Substitutions in a nanobody designed against general stress protein 14

The target was general stress protein 14 from Bacillota.

Target sequence: MNHLIIFAHPNQKSFGKGIVDTLVKASKEKRANVNVRDLYEIKFDSILKPDDFVAFQSGKIPEDIATEQEHIKWADIITFVYPVWWASFPAILKGYVDRVFSYGFAYEYVDGAPNGLLKGKKALLFSTTGTPNEIYSANGTHNSMKQTVDQGIFNFSGIEEVNHTFFGAVPYVTDEIREDYLKEVSKIVKEIL

Starting nanobody, numbered sequentially along the chain: EVQLVESGGGLVQAGGSLRLSCAASGFTVSVGIMYWYRQAPGKEREWVAAISNSGITTYADSVKGRFTISRDNSKNTVYLQMNSLKPEDTAVYYCNVEFVYGPGFHLSYWGQGTQVTVSS

Co-folded model of the target and the binder:
């Protein structure tokens, strides 16, 4: 099993980094191969630009995009770890999707209908919020994020199995509760591996 | 500069065959969706055939089983093999490429067309 982890948090001491460390440890215990792409660490260029379109038209894939696409091809499981900012991805992670999940790689159109190209892969999403889960569940924000992310990105790209775990109130809960969150991360990833 | 140049049209008797070519420059044919369209006098332009980036082909019902779209990446050229031609196939045939830069961002370019005339 090849496990690709895409991590998008600017702070190496964040709870999100704790999730990544837990994923790496649990994956290695299951004898999975693990690759972590820390988007802030590699300074991923997150703006889709006209030069990208020119390259694509010429049958070329910019080297940074091609590198990330090779990691995705290698992966059986793709995991995103990110804070929810403004009910969505951080900009760097959205830009990763914009540039890397390109036409002809992640999806195509056949007879006017979209066809996802990443079939057979599985996705895990671990998103963290300051807002408690009870609030986002009751007001429909969790459902909106599943529609725009789980369905709108992953299902659209052909990834049918998507498991999205929301960890709420992260800065306000006790250290004991954050430890319990990490135990849940380990349990989830070990079940899918 | 994106350019598409069609060739291979002409006059043919019903039941005959023609092969149209679409020579592309300024882009690689395999990175866009390539189409053939046709327009008969006094009618709207209609879709005929398509070949996707991955090589999946699709056809309008009126030409299924008679026409075949294909692509030669080494020559950067798309073809339309037209067999069992009927007078109803008489039209100007156009090559078209569609580039998709995102689910909501598409650009399209057209060739000048080549005339196909099928006599009874």
């Amino acid at each position: 099993m090849n496990h690709l982890i895409i991590f998008a948090h600017p702070n190496q001491k964040s709870f999100g980094k704790g999730i990544v460390d837990t994923l790496v440890k649990a994956s290695k215990e299951k004898r999975a191969n693990v690759n972590v792409r820390d988007l802030y660490e590699i300074k991923f260029d997150s703006i889709l630009k006209p030069d990208d379109f020119v390259a694509f038209q010429s049958g070329k894939i910019p080297e940074d995009i091609a590198t990330e696409q090779e990691h995705i091809k290698w992966a059986d499981i793709i995991t995103f770890v990110y804070p929810v900012w403004w009910a969505s991805f951080p900009a760097i992670l959205k830009g990763y999707v914009d540039r890397v999940f390109s036409y002809g790689f992640a999806y195509e159109y056949v007879d006017g209908a979209p066809n996802g190209l990443l079939k057979g892969k599985k996705a895990l999403l671990f998103s963290t919020t300051g807002t408690p889960n009870e609030i986002y569940s009751a007001n429909g924000t969790h459902n909106s994020m599943k529609q725009t992310v789980d369905q709108g990105i992953f299902n659209f790209s052909g990834i049918e199995e998507v498991n999205h775990t929301f960890f709420g109130a992260v800065p306000y809960v006790t250290d004991e509760i954050r430890e319990d969150y990490l135990k849940e991360v380990s349990k989830i990833v070990k079940e899918i591996l | 500069e994106v350019q598409l140049v069609e060739s291979g049209g002409g006059l043919v008797q019903a039941g005959g065959s023609l092969r149209l070519s679409c020579a592309a420059s300024g882009f690689t044919v395999s990175v866009g969706i390539m189409y053939w369209y046709r327009q008969a006098p006094g009618k709207e332009r209609e879709w005929v055939a398509a070949i996707s980036n991955s090589g999946i082909t699709t056809y309008a019902d009126s030409v299924k089983g008679r026409f075949t779209i294909s692509r030669d990446n080494s020559k950067n050229t798309v073809y339309l093999q037209m067999n069992s031609l009927k007078p109803e196939d008489t039209a100007v045939y156009y090559c078209n490429v569609e580039f998709v830069y995102g689910p909501g961002f598409h650009l399209s370019y057209w060739g000048q067309g080549t005339q196909v005339t099928v006599s009874s």

All structures, and the effect of every substitution on binding, were predicted by computer rather than measured.

Variant G102I/L107E was predicted to be strongly affinity-enhancing relative to the starting design. In the binder's CDR3, Gly102 had only grazed target Tyr107, whereas Ile102 packed against target Leu48 and Asp98. Binder Leu107 had made no consistent contact, and Glu107 merely brushed target Gln57. Binder Phe99 and Tyr101 also gained packing against target Phe56. The isoleucine plausibly filled space that glycine had left empty, although neither substitution was tested alone. Both were carried forward.

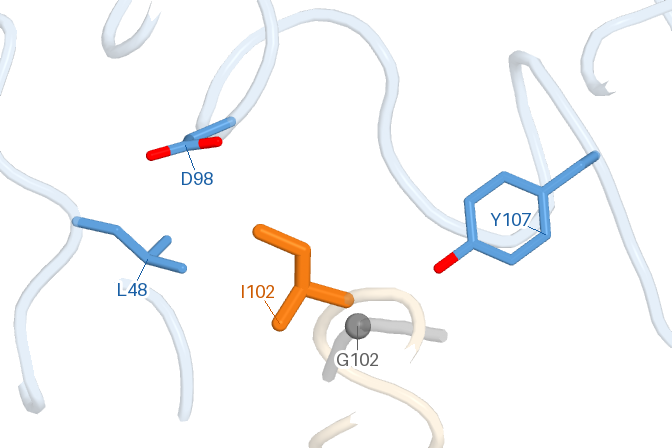
G102I with target Leu48, Asp98 and Tyr107, showing the old residue in gray, the new side chain in orange and the target residues in blue. The close-ups each come from a single predicted structure, whose polar contacts are dashed; a bond that most other predictions lack is treated as absent in the text.

The binder bearing F105W was expected to bind less well than the best design so far. Either ring at this CDR3 position lay against target Phe53. Binder Ser52 and Ser54 gained hydrogen bonds to target Glu108, but binder Thr58, Phe99 and Val100 lost their packing against target Asp111, Phe56 and Tyr107, respectively. The larger indole may have shifted the binder without finding a new partner of its own. Phe105 was retained.

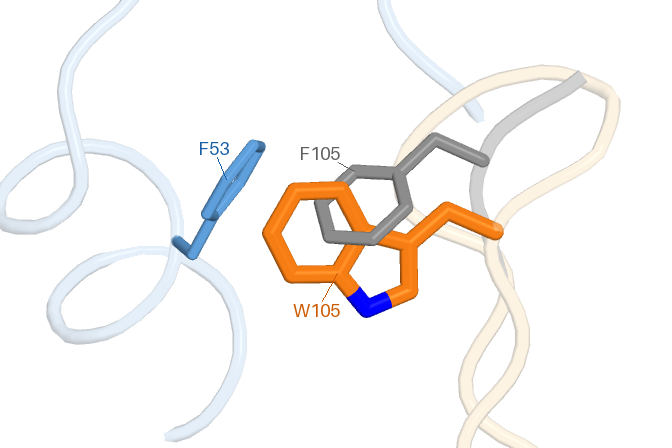
F105W beside target Phe53.

Incorporating N53H and Y101S was predicted to reduce affinity sharply. In CDR2, Asn53 had hydrogen-bonded to and packed against target Tyr103. In CDR3, Tyr101 had rested against target Phe53 and Phe56 and formed a hydrogen bond with target Gln57. The variant could not be placed reliably on the target, so its contacts were unknown. Serine is too small to reproduce that aromatic packing, which offered a likely explanation, but the histidine may also have contributed. Neither substitution was kept.

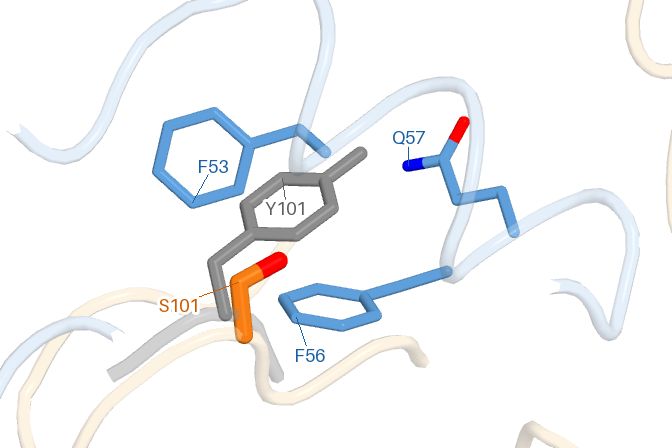
Y101S with target Phe53, Phe56 and Gln57.

Variant N53L was modelled as roughly affinity-preserving. Binder Leu53 gave up the hydrogen bond to target Tyr103 but still packed against that residue and also reached target Gly104. Binder Phe99 and Tyr101 lost their packing against target Phe56. New nonpolar contact may have offset these losses, and the hydrogen bond appeared to be replaceable. With no clear gain, Asn53 stayed.

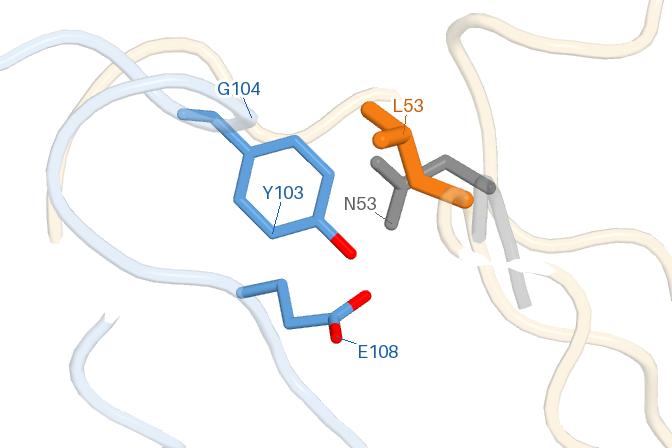
N53L with target Tyr103, Gly104 and Glu108.

The binder bearing F27Y and P103E was predicted to hold the target far less tightly than the best design so far. In CDR1, Phe27 had packed against target Gln57, which Tyr27 scarcely reached. Binder Val31 also lost its packing there, while binder Thr28 gained contact with target Gly59. In CDR3, Pro103 had sat against target Tyr107 and Phe156, whereas Glu103 made only a backbone hydrogen bond to Tyr107. A flexible, charged residue probably suited these aromatic rings less well than proline, but the two effects were not separated. Both substitutions were discarded.

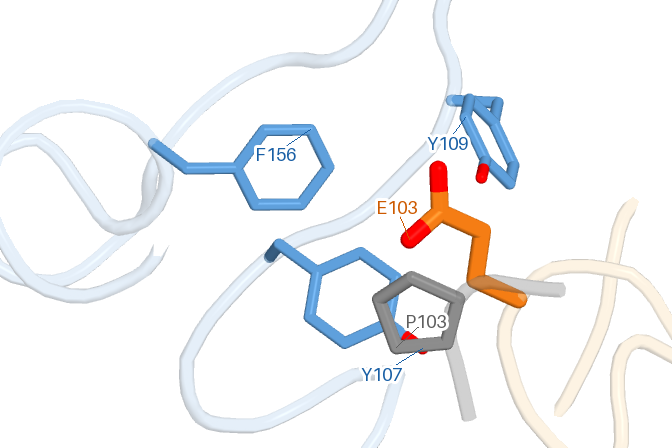
P103E with target Tyr107, Tyr109 and Phe156.

Incorporating V100A was computed to reduce affinity. In CDR3, Val100 had contacted target Tyr103, Tyr107 and Tyr109. Ala100 still met Tyr103 and Tyr109, but exchanged its packing against Tyr107 for a backbone hydrogen bond. Binder Tyr101 and Ile102 gained backbone hydrogen bonds to target Tyr103 and Tyr107, respectively, and binder Ile33 reached target Tyr109. These additions apparently did not compensate for the nonpolar bulk that valine had supplied among the rings. Val100 was retained.

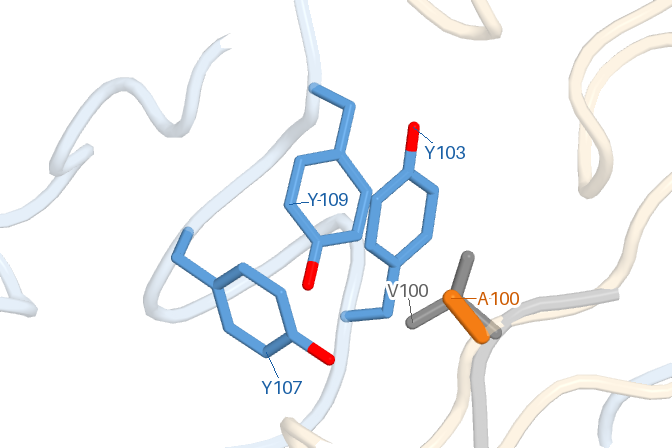
V100A with target Tyr103, Tyr107 and Tyr109.

Variant T28V/F105Y was predicted to be affinity-enhancing. In CDR1, Val28 preserved the main-chain hydrogen bond with target Gln57 and packed against target Ser58, whose backbone had been hydrogen-bonded to Thr28. In CDR3, Tyr105 lay against target Phe53 as phenylalanine had, with no hydrogen bond to the target evident for its hydroxyl. These modest differences did not reveal which substitution was responsible. The variant became the best design so far.

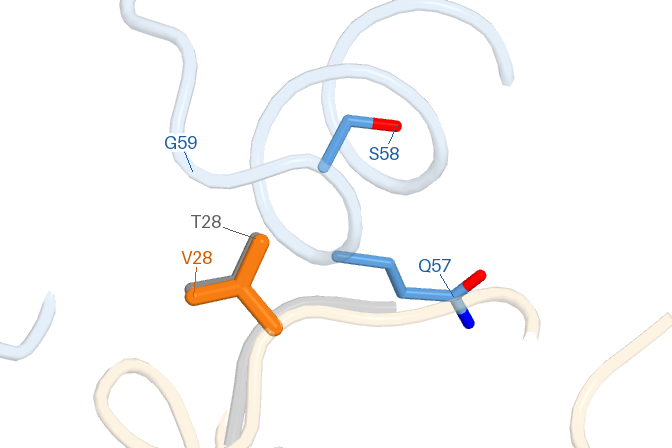
T28V with target Gln57, Ser58 and Gly59.

The binder bearing V28L and I102F was expected to bind much more weakly than the best design so far. Binder Leu28 made the same contacts as valine. Binder Phe102 kept target Leu48 as a partner but exchanged target Asp98 for Phe53. Binder Val31 and Phe99 lost their packing against target Phe56, as did Val100 against target Tyr107, although binder Ser52 and Ser54 gained hydrogen bonds to target Glu108. The pattern suggested, without proving, that the ring at position 102 had displaced CDR3. Neither substitution was adopted.

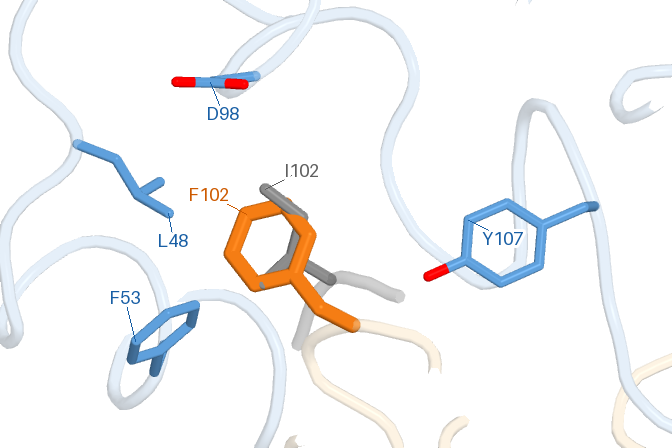
I102F with target Leu48, Phe53, Asp98 and Tyr107.

Incorporating V100W and I102W greatly reduced the predicted affinity. Binder Val100 had fitted against target Tyr103, Tyr107 and Tyr109, and binder Ile102 against target Leu48 and Asp98. No dependable bound arrangement emerged for the variant. Two indoles were probably too bulky for sites that had accommodated compact, branched side chains, and both substitutions were dropped.

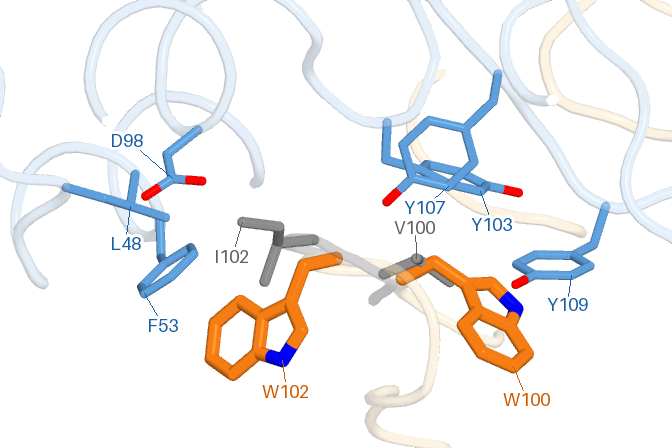
V100W and I102W with target Leu48, Phe53, Asp98, Tyr103, Tyr107 and Tyr109.

Variant S54K/P103Y was modelled as strongly affinity-lowering. In CDR2, Ser54 had hydrogen-bonded to target Glu108, and in CDR3, Pro103 had packed against target Tyr107 and Phe156. The variant's position on the target was too uncertain to assign new contacts. Lysine could in principle pair with glutamate, and tyrosine with aromatic rings, but both are much larger than the residues they replaced. Losing proline may also have loosened the loop. Ser54 and Pro103 were retained.

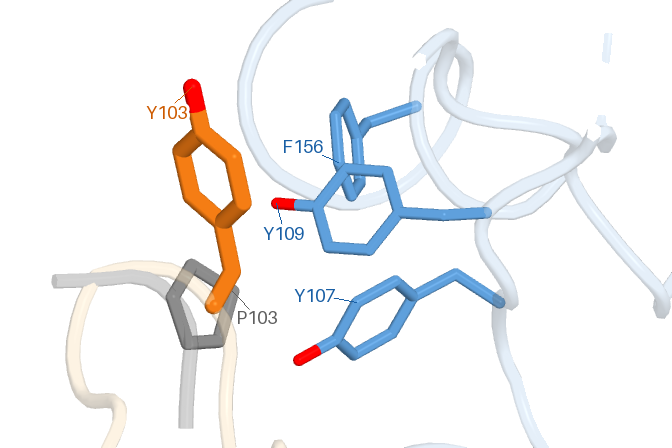
P103Y with target Tyr107, Tyr109 and Phe156.

The binder bearing F99L and Y105F was predicted to bind less well than the best design so far. In CDR3, Phe99 had spanned target Phe56 and Gln57, whereas Leu99 reached only Gln57. Binder position 105 stayed against target Phe53, and binder Ile33 gained contact with target Tyr109. Loss of the aromatic contact with Phe56 was a plausible cause, but Y105F also reversed half of an earlier favorable pair. Neither substitution was kept.

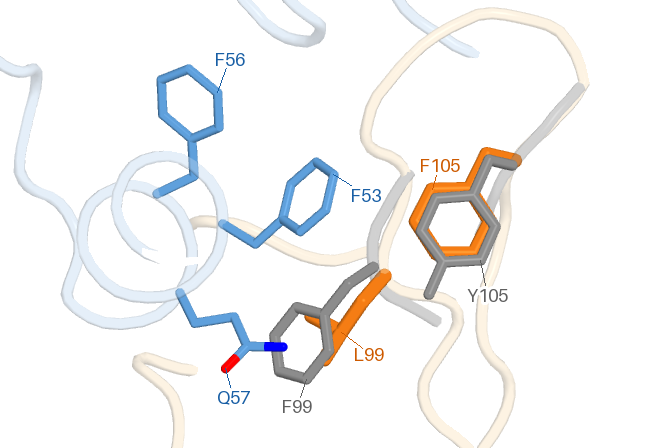
F99L and Y105F with target Phe53, Phe56 and Gln57.

Incorporating F27Y and E107N was computed to reduce affinity substantially. Binder Tyr27 again made only glancing contact with target Gln57, which also lost its packing with binder Val31 and its hydrogen bond with binder Tyr101. In CDR3, Glu107 had brushed Gln57, whereas Asn107 packed against target Phe53. Binder Tyr101 gained backbone hydrogen bonds to target Tyr103 and Tyr107, and binder Tyr105 reached target Leu48. Both variants containing F27Y had thus lost contacts around Gln57, which cast suspicion on the added hydroxyl, though it was never tested alone. The pair was discarded.

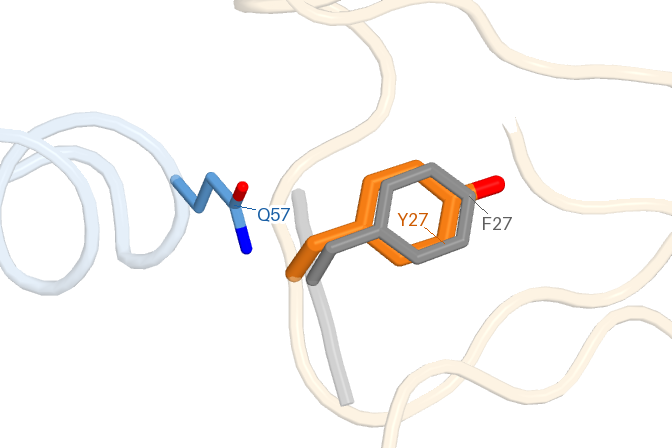
F27Y beside target Gln57.

Variant Y101F was predicted to be affinity-lowering. Binder Phe101 packed against target Phe53 and Gln57, but lacked tyrosine's hydrogen bond to Gln57 and its contact with target Phe56. Binder Val31 and Phe99 also lost their packing against Phe56, as did Ile102 against target Asp98. Because only a hydroxyl had been removed, its hydrogen bond probably helped to seat the surrounding side chains. Tyr101 was retained.

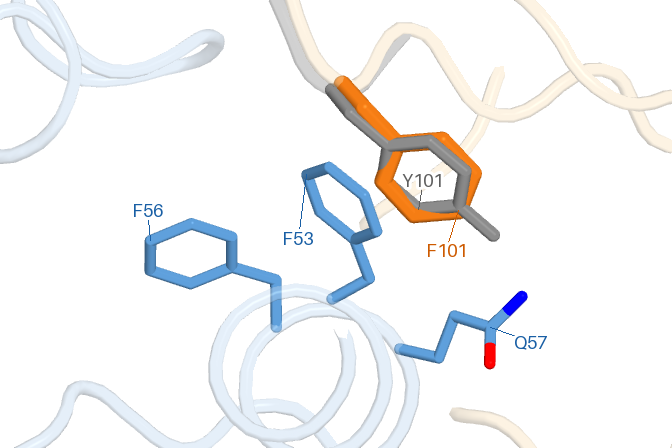
Y101F with target Phe53, Phe56 and Gln57.

The binder bearing I102L and Y105F was expected to hold the target far less tightly than the best design so far. Binder Leu102 contacted target Leu48 but no longer Asp98, while Phe105 remained against target Phe53. Binder Asn53 lost its hydrogen bond to target Tyr103, and binder His106 gained packing against target Tyr109. Leucine and isoleucine differ in branching rather than size, so shape may have mattered at position 102, although Y105F could have shared the blame. Neither substitution was adopted.

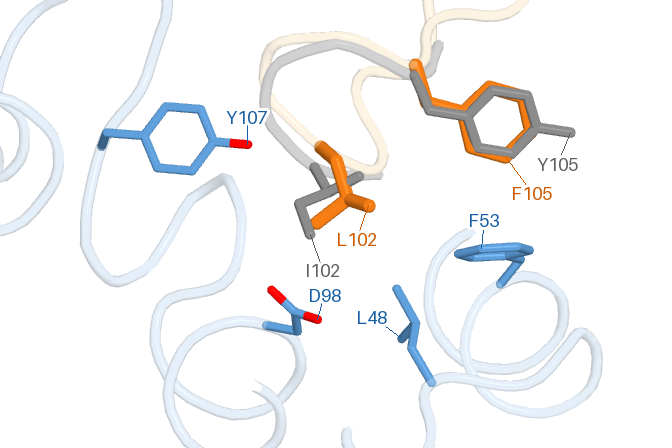
I102L and Y105F with target Leu48, Phe53, Asp98 and Tyr107.

Incorporating S52N was predicted to boost affinity. In CDR2, Ser52 had only skimmed target Glu108 and Tyr109, whereas Asn52 formed a hydrogen bond to the backbone of Tyr109. The longer amide side chain probably bridged a gap that serine could not, and no other contact changed. The substitution was kept.

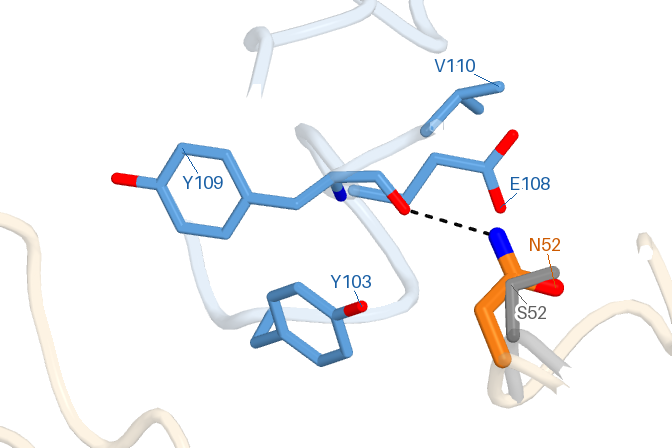
S52N with target Tyr103, Glu108, Tyr109 and Val110.

The best design overall carried T28V, S52N, G102I, F105Y and L107E. Its interface was modelled with confidence, and it was predicted to bind far better than the starting nanobody.

Final sequence: EVQLVESGGGLVQAGGSLRLSCAASGFVVSVGIMYWYRQAPGKEREWVAAINNSGITTYADSVKGRFTISRDNSKNTVYLQMNSLKPEDTAVYYCNVEFVYIPGYHESYWGQGTQVTVSS

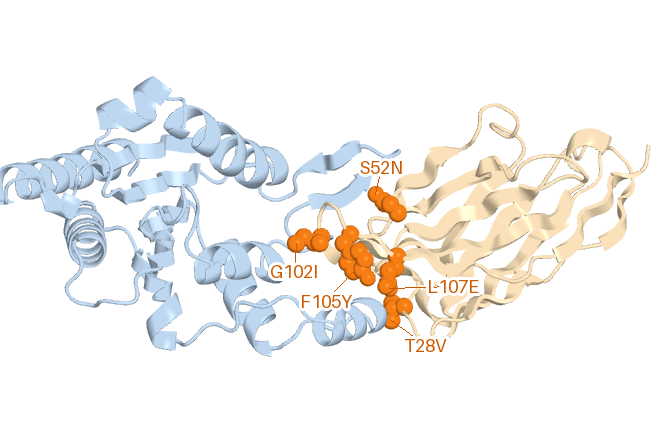
The whole final complex, with the target in pale blue, the binder in pale orange and the side chains that differ from the start as orange spheres.

Taken together, the predictions favored a binder whose CDR3 fitted closely against the target's largely aromatic surface. They preferred compact, β-branched side chains at binder positions 100 and 102, with valine against target Tyr103, Tyr107 and Tyr109 and isoleucine against target Leu48 and Asp98. Binder Tyr101 supplied both a ring for target Phe53 and Phe56 and a hydroxyl for target Gln57. Binder Phe99 against target Phe56, Pro103 against target Tyr107 and Phe156, and Tyr105 against target Phe53 were also favored, although these preferences, like that for Ile102, rested on paired substitutions.

Outside CDR3, the favored design placed nonpolar binder residues Phe27, Val28 and Val31 around target Gln57. It used small polar side chains in CDR2, with Asn52 bonding to the backbone of target Tyr109 and Ser54 to target Glu108, while binder position 53 accepted asparagine or leucine. The predictions disfavored shrinking binder Val100, removing the hydroxyl of Tyr101 and placing tryptophan at position 105. Paired substitutions also argued against aromatic bulk at binder positions 100 and 102, leucine at 102, tyrosine at 27 and replacement of Pro103. Extra hydrogen bonds did not rescue predicted affinity in variants that had lost packing against the target's aromatic rings.